Client: The target is a bacterial helix-turn-helix protein, and the binder is a 94-residue minibinder.

Target: MISRRIQAYIKEKGFNQTAIGRKAGLTKMAMSSAMNGKRNLTAEEYVAICNALEVDLDFFTKQEEEVVQ

Starting design: SMLEEKIVLQLPPVLIMIIEIIEEILVSDPEAKKSLDKLHNILYGVLKAGRLATKEEMEEIKKLYEDAKNSKDPKMQKLARDLKVYIDLVKAAQ

Modelled complex:
């Protein structure tokens, strides 16, 4: 579920998913498979993606807490 | 402290991902339960409690990290890298 929130955030901000993935050290295929839920992100990858997006590690868990729907 | 509390709030996604990797290993190799069951229980307990691992829990996590990093099994090497992420975050909280 966290990968879905990351994917949505990237899309919302207009970032290039492949470019964010490469900044985090992932190939296009590794980033695409994780963002589409075809595999679980590792903790190592999650931290690298948060660093690439310049957000704290709890950023995507706070989004869940603030959902009102 | 407020710093410790802030770091504790940042740990749940890290713990969840490590737990998921352990569960993937256990699906593909049920015999790994003998070596991973205690770690799995510790991490799940820490996640539910919403706190940092205790000194005793960290000793077990570090022991499994060393075993996993020395394994030739790619799944265990992946687990080792993720355990190191948690170990380093807890160390940063001190």
């Amino acid at each position: 579920m966290i990968s879905r929130r990351i994917q949505a955030y990237i899309k919302e901000k207009g970032f290039n998913q492949t470019a964010i993935g490469r900044k985090a050290g992932l190939t296009k295929m590794a980033m695409s498979s994780a963002m589409n839920g075809k595999r679980n992100l590792t903790a190592e990858e999650y931290v690298a993606i948060c660093n690439a997006l310049e957000v704290d590690l709890d950023f995507f868990t706070k989004q869940e807490e603030e959902v009102v729907q | 402290s407020m710093l410790e509390e802030k770091i504790v709030l940042q740990l749940p996604p890290v713990l969840i991902m490590i737990i998921e990797i352990i569960e993937e290993i256990l699906v593909s190799d049920p015999e790994a339960k003998k070596s991973l069951d205690k770690l799995h229980n510790i991490l799940y307990g820490v996640l539910k409690a919403g706190r940092l691992a205790t000194k005793e829990e960290m000793e077990e996590i570090k022991k499994l990290y060393e075993d996993a990093k020395n394994s030739k099994d790619p799944k265990m090497q992946k687990l080792a890298r993720d355990l190191k992420v948690y170990i380093d975050l807890v160390k940063a909280a001190q």

How does it sit?

Consultant: All structures and binding outcomes here are computed predictions, not measurements. The binder uses helices 1 and 4. On helix 1, P13 and M17 cover a largely hydrophobic patch around target I2 and Y46, with Q10 near target L57 at one end and E20 and E24 near target N40 at the other. On helix 4, R81, D82 and V85 gather around target E44. Each round tests a swap on the best design so far, the incumbent.

Client: Binder Q10 rests against target L57 and D58. Does Q10L weaken or strengthen the association?

Consultant: It weakens it in the prediction, and the binder can no longer be placed reliably. Leucine might suit L57, but it probably makes a poor neighbour for the charged D58.

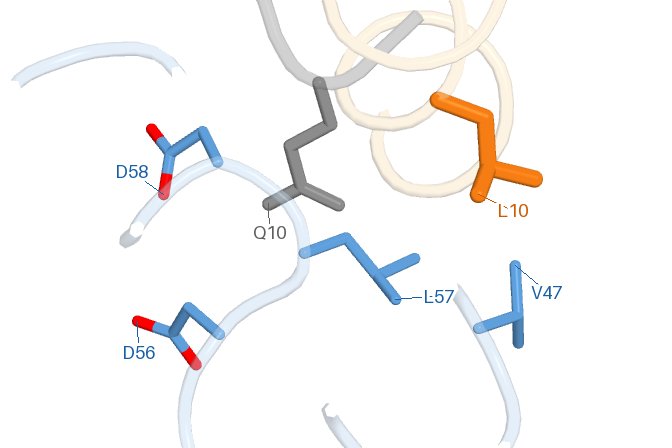
Q10L beside target D56, L57 and D58, with the old side chain gray, the new one orange and target residues blue. In every panel, a dashed line is a polar contact in that particular model; the discussion ignores those that don't recur across predictions.

Client: Binder V85, on helix 4, touches target E44. Is V85H a gain-of-affinity swap?

Consultant: No, predicted affinity drops sharply, and the binding position becomes uncertain. A histidine ring may be too bulky for the space valine fills.

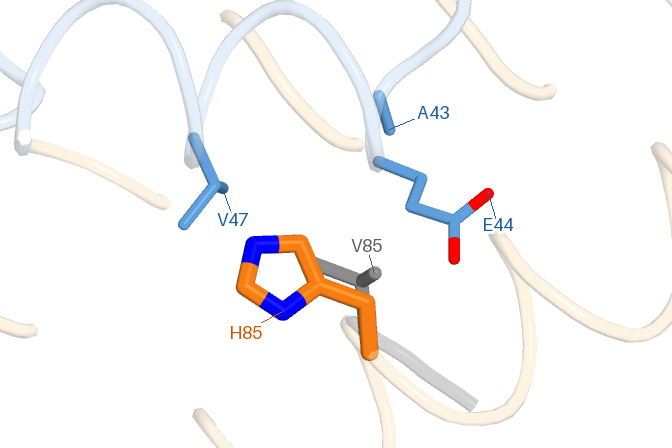
V85H laid onto the earlier pose, with target A43, E44 and V47.

Client: Back at binder Q10, beside target L57 and D58, is Q10F likely to hurt?

Consultant: Yes, it is predicted to hurt badly, leaving no dependable arrangement. Like leucine, phenylalanine offers nothing polar to this acidic loop, and its size may add to the problem.

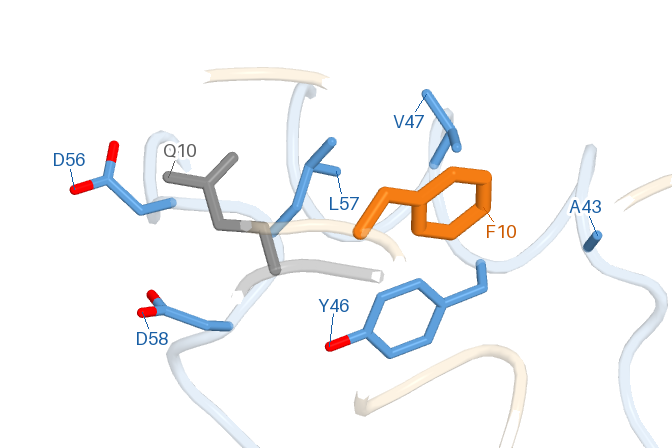
Q10F with target residues including Y46, D56, L57 and D58.

Client: Binder E20 lies against target N40. Does E20V improve binding?

Consultant: No, it is a large predicted regression, with no trustworthy placement. Valine is short, nonpolar and less comfortable in a helix, so it may both lose the contact and unsettle helix 1.

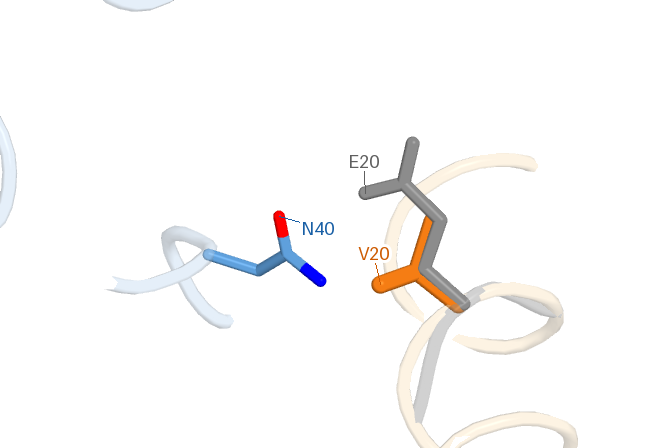
E20V laid onto the earlier pose, with target N40.

Client: Binder P13 nestles against target I2, Y46 and T61. What does P13D do to affinity?

Consultant: It lowers predicted affinity greatly, and the docking becomes unclear. The likely cost is putting a charge, which prefers water, against a mostly hydrophobic patch.

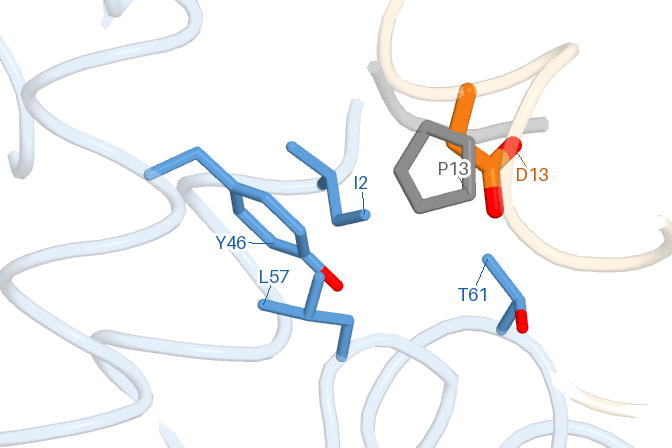
P13D with target I2, Y46, L57 and T61.

Client: Binder E24 hydrogen-bonds to target N40. Does E24I weaken or strengthen the association?

Consultant: It weakens it severely in the model, which finds no convincing fit. Isoleucine removes both charge and polarity, and this edge of the interface may need at least one of them.

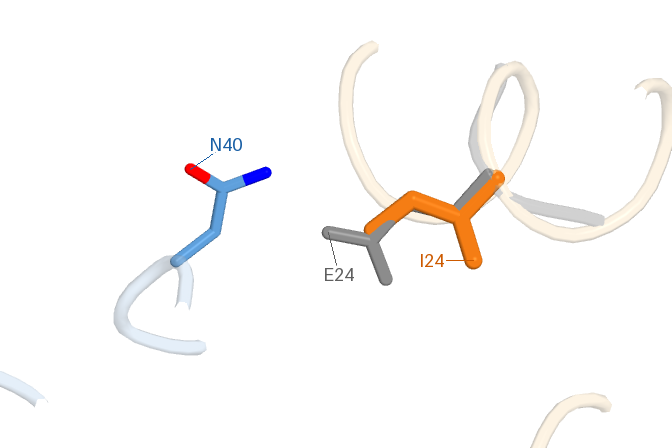
E24I laid onto the earlier pose, with target N40.

Client: Is Q10E, at the binder position touching target L57 and D58, a gain-of-affinity swap?

Consultant: Yes, predicted affinity improves greatly, and this becomes the incumbent. E10 keeps the contact with L57 but sits close to target D56, which shares its negative charge. That should be unfavourable, so the contacts don't explain the gain.

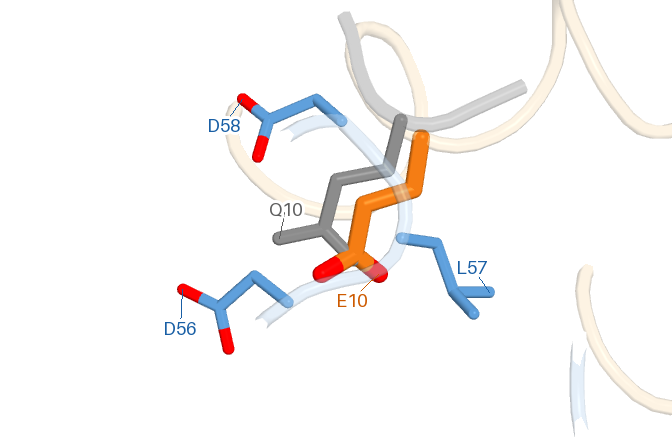
Q10E with target D56, L57 and D58.

Client: Binder R81 lies against target E44 and forms a salt bridge with it. Is R81T likely to hurt the incumbent?

Consultant: Yes, heavy damage is predicted, and the binder's placement becomes doubtful. Threonine has neither arginine's reach nor its positive charge, so the bridge is presumably lost.

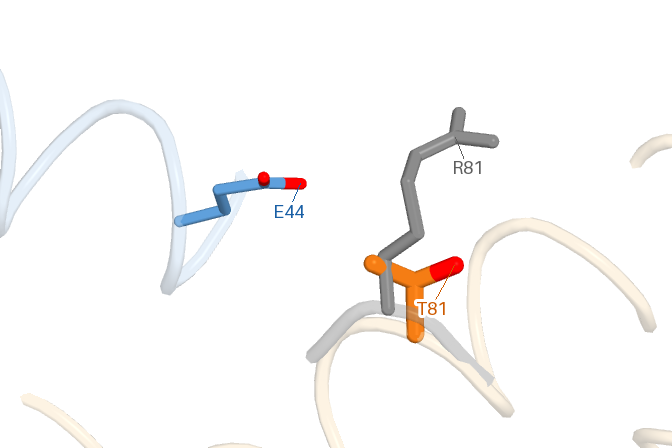
R81T with target E44.

Client: Returning to binder E24 and its hydrogen bond to target N40, is E24P an improvement?

Consultant: No, it is a major predicted regression, without a reliable binding position. Proline is nonpolar, like isoleucine, and it also lacks the backbone NH that a helix needs, so it may distort helix 1.

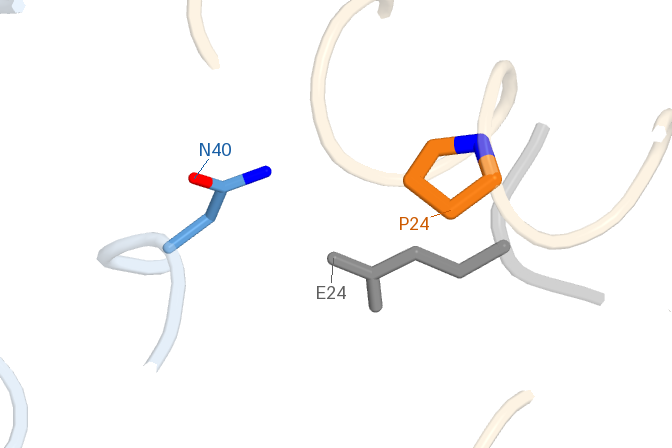
E24P with target N40.

Client: What does R81M do, replacing the binder arginine that pairs with target E44?

Consultant: It lowers predicted affinity steeply, and no clear complex emerges. Methionine retains much of arginine's length but none of its charge. Taken with threonine, that suggests the salt bridge is what matters.

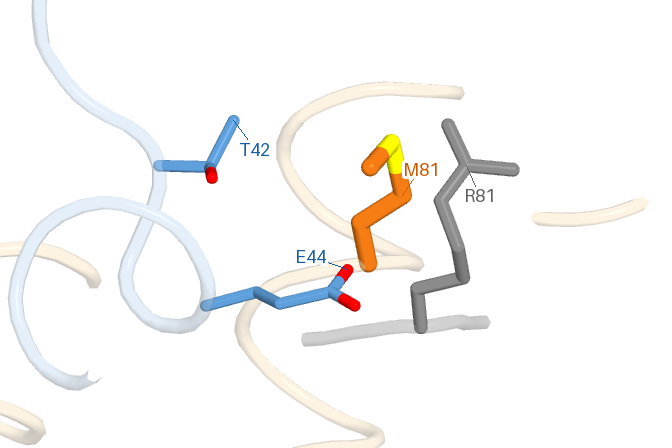
R81M with target T42 and E44.

Client: Binder P12, in helix 1, makes no lasting contact with the target. Does P12K weaken or strengthen the association?

Consultant: It strengthens it greatly in the prediction, so the incumbent now carries Q10E and P12K. K12 makes no lasting contact either. Instead, binder K6 gains a salt bridge with target D58, though it also approaches the like-charged target K62. Removing a proline may let helix 1 settle differently and bring K6 within reach.

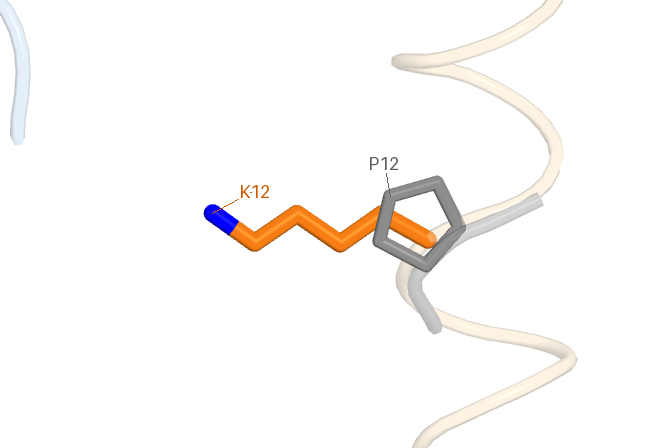
P12K, with no target residue close enough to be drawn.

Client: Binder E10 now touches target L57 and D58, with its charge near both D56 and D58. Is E10N a gain-of-affinity swap?

Consultant: No, predicted affinity is essentially unchanged, and E10 stays. N10 keeps the L57 contact and hydrogen-bonds to the backbone of D58. A negative charge therefore seems unnecessary in this design. Polarity fits the pattern better, though it doesn't explain why glutamate beats glutamine.

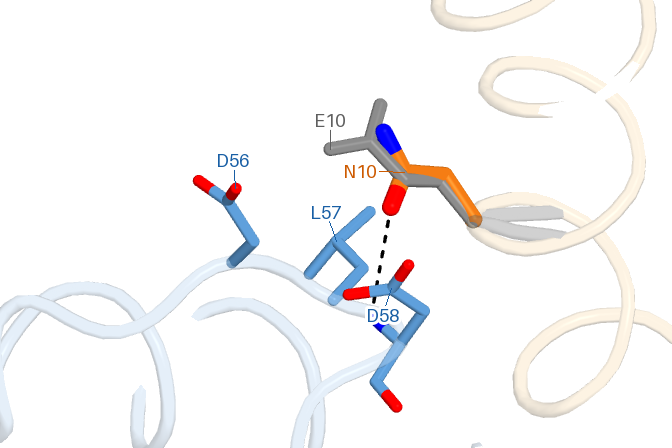
E10N with target D56, L57 and D58.

Client: Binder D82 touches target T42 and A43 and hydrogen-bonds to the backbone of A43 and E44. Is D82K likely to hurt?

Consultant: Yes, it is expected to hurt a great deal, and the fit becomes uncertain. Aspartate probably caps the start of a target helix by accepting hydrogen bonds from exposed NH groups. Lysine cannot do that, however attractive the nearby E44 looks.

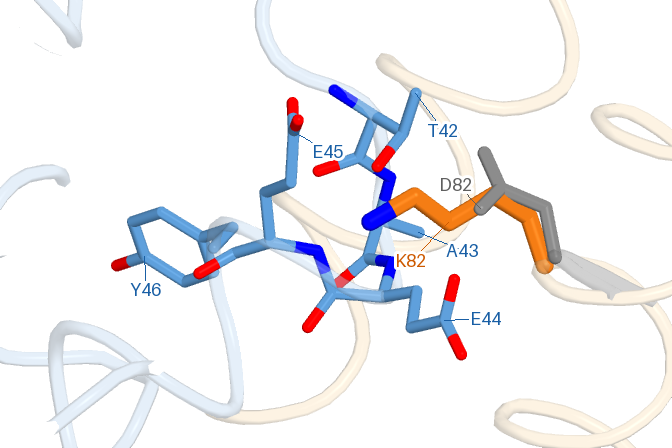
D82K laid onto the earlier pose, with target T42, A43, E44, E45 and Y46.

Client: Binder E24 both touches and hydrogen-bonds to target N40 in the incumbent. Does E24D improve binding?

Consultant: No, predicted binding is neither better nor worse, so E24 stays. The shorter D24 only grazes N40, making that hydrogen bond look dispensable. Isoleucine and proline more likely suffer from losing the polar, acidic character that aspartate preserves.

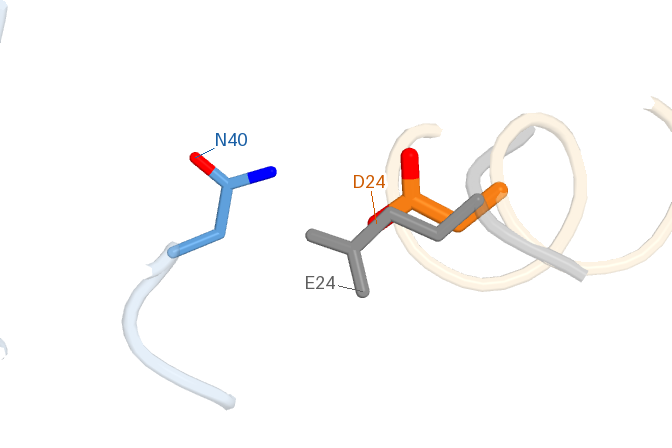
E24D with target N40.

Client: Binder V85 sits against the acidic target E44. What does V85K do to affinity?

Consultant: It lowers it drastically in the model, leaving the binder without a settled position. Lysine could in principle pair with E44, but like histidine it is larger than valine. Both results suggest a tight spot suited to a compact, nonpolar residue.

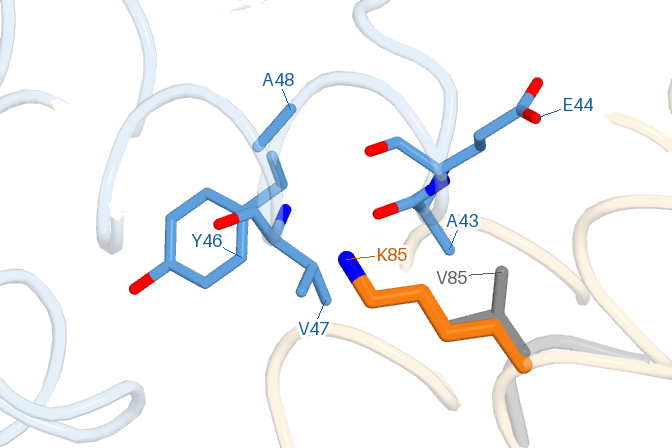
V85K laid onto the earlier pose, with target residues including A43, E44 and V47.

Client: Binder M17 contacts target I2, L41, T42, A43 and Y46. Does M17L weaken or strengthen the association?

Consultant: It strengthens it in the prediction, by a clear margin, and joins the incumbent. L17 touches the same residues, while binder I16 now reaches target I2 and binder I18 reaches target A43. Binder D82 also comes close to the like-charged target E44. The less flexible leucine may let helix 1 sit more snugly.

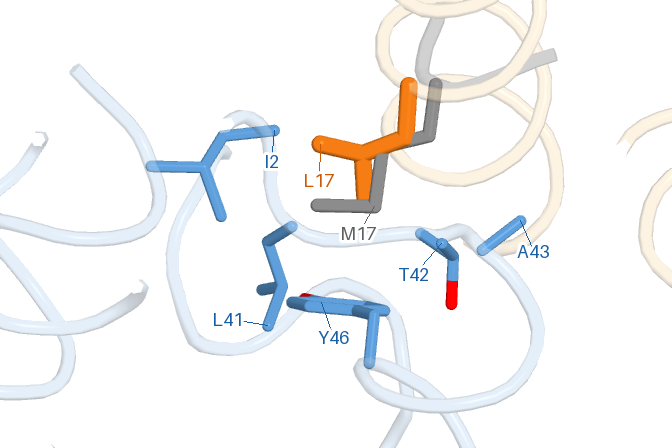
M17L with target I2, L41, T42, A43 and Y46.

Client: Which design comes out best overall?

Consultant: The one carrying Q10E, P12K and M17L. Its predicted binding is far better than the starting design's, and its interface is modelled with confidence.

Final design: SMLEEKIVLELKPVLILIIEIIEEILVSDPEAKKSLDKLHNILYGVLKAGRLATKEEMEEIKKLYEDAKNSKDPKMQKLARDLKVYIDLVKAAQ

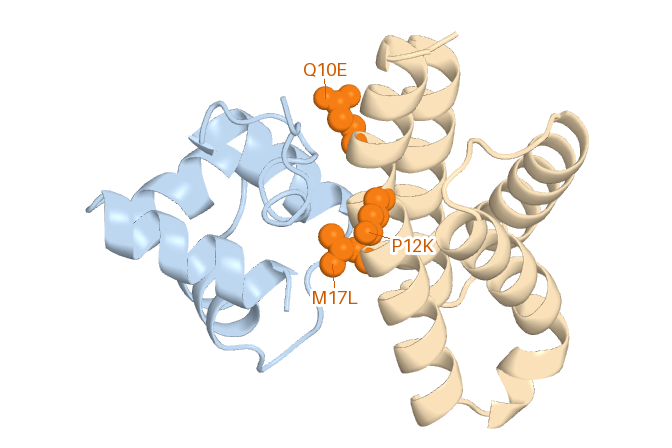
The whole final complex, with the target pale blue, the binder pale orange and the side chains that differ from the start as orange spheres.

Client: What does this target want from a binder?

Consultant: The predictions favor a hydrophobic centre with polar edges. On binder helix 1, P13, I16, L17, I18 and I21 cover the target surface around I2, T42, A43 and Y46. Leucine is preferred to methionine at 17, and aspartate is best avoided at 13.

Beside the target's acidic loop, they favor glutamate or asparagine at binder position 10 over leucine or phenylalanine, with binder K6 bridging to target D56 and D58. Lysine is preferred to proline at binder position 12, despite its lack of steady contact. At the other edge, binder positions 20 and 24 are best left acidic, even though neither holds a steady contact in the final model.

On binder helix 4, they favor R81 for its salt bridge to target E44, D82 for its hydrogen bonds to the target backbone, and compact V85. Avoid removing the charge at 81, reversing it at 82 or adding bulk at 85. Although the target site is acidic, lysine at 82 or 85 is predicted to cost far more than it offers.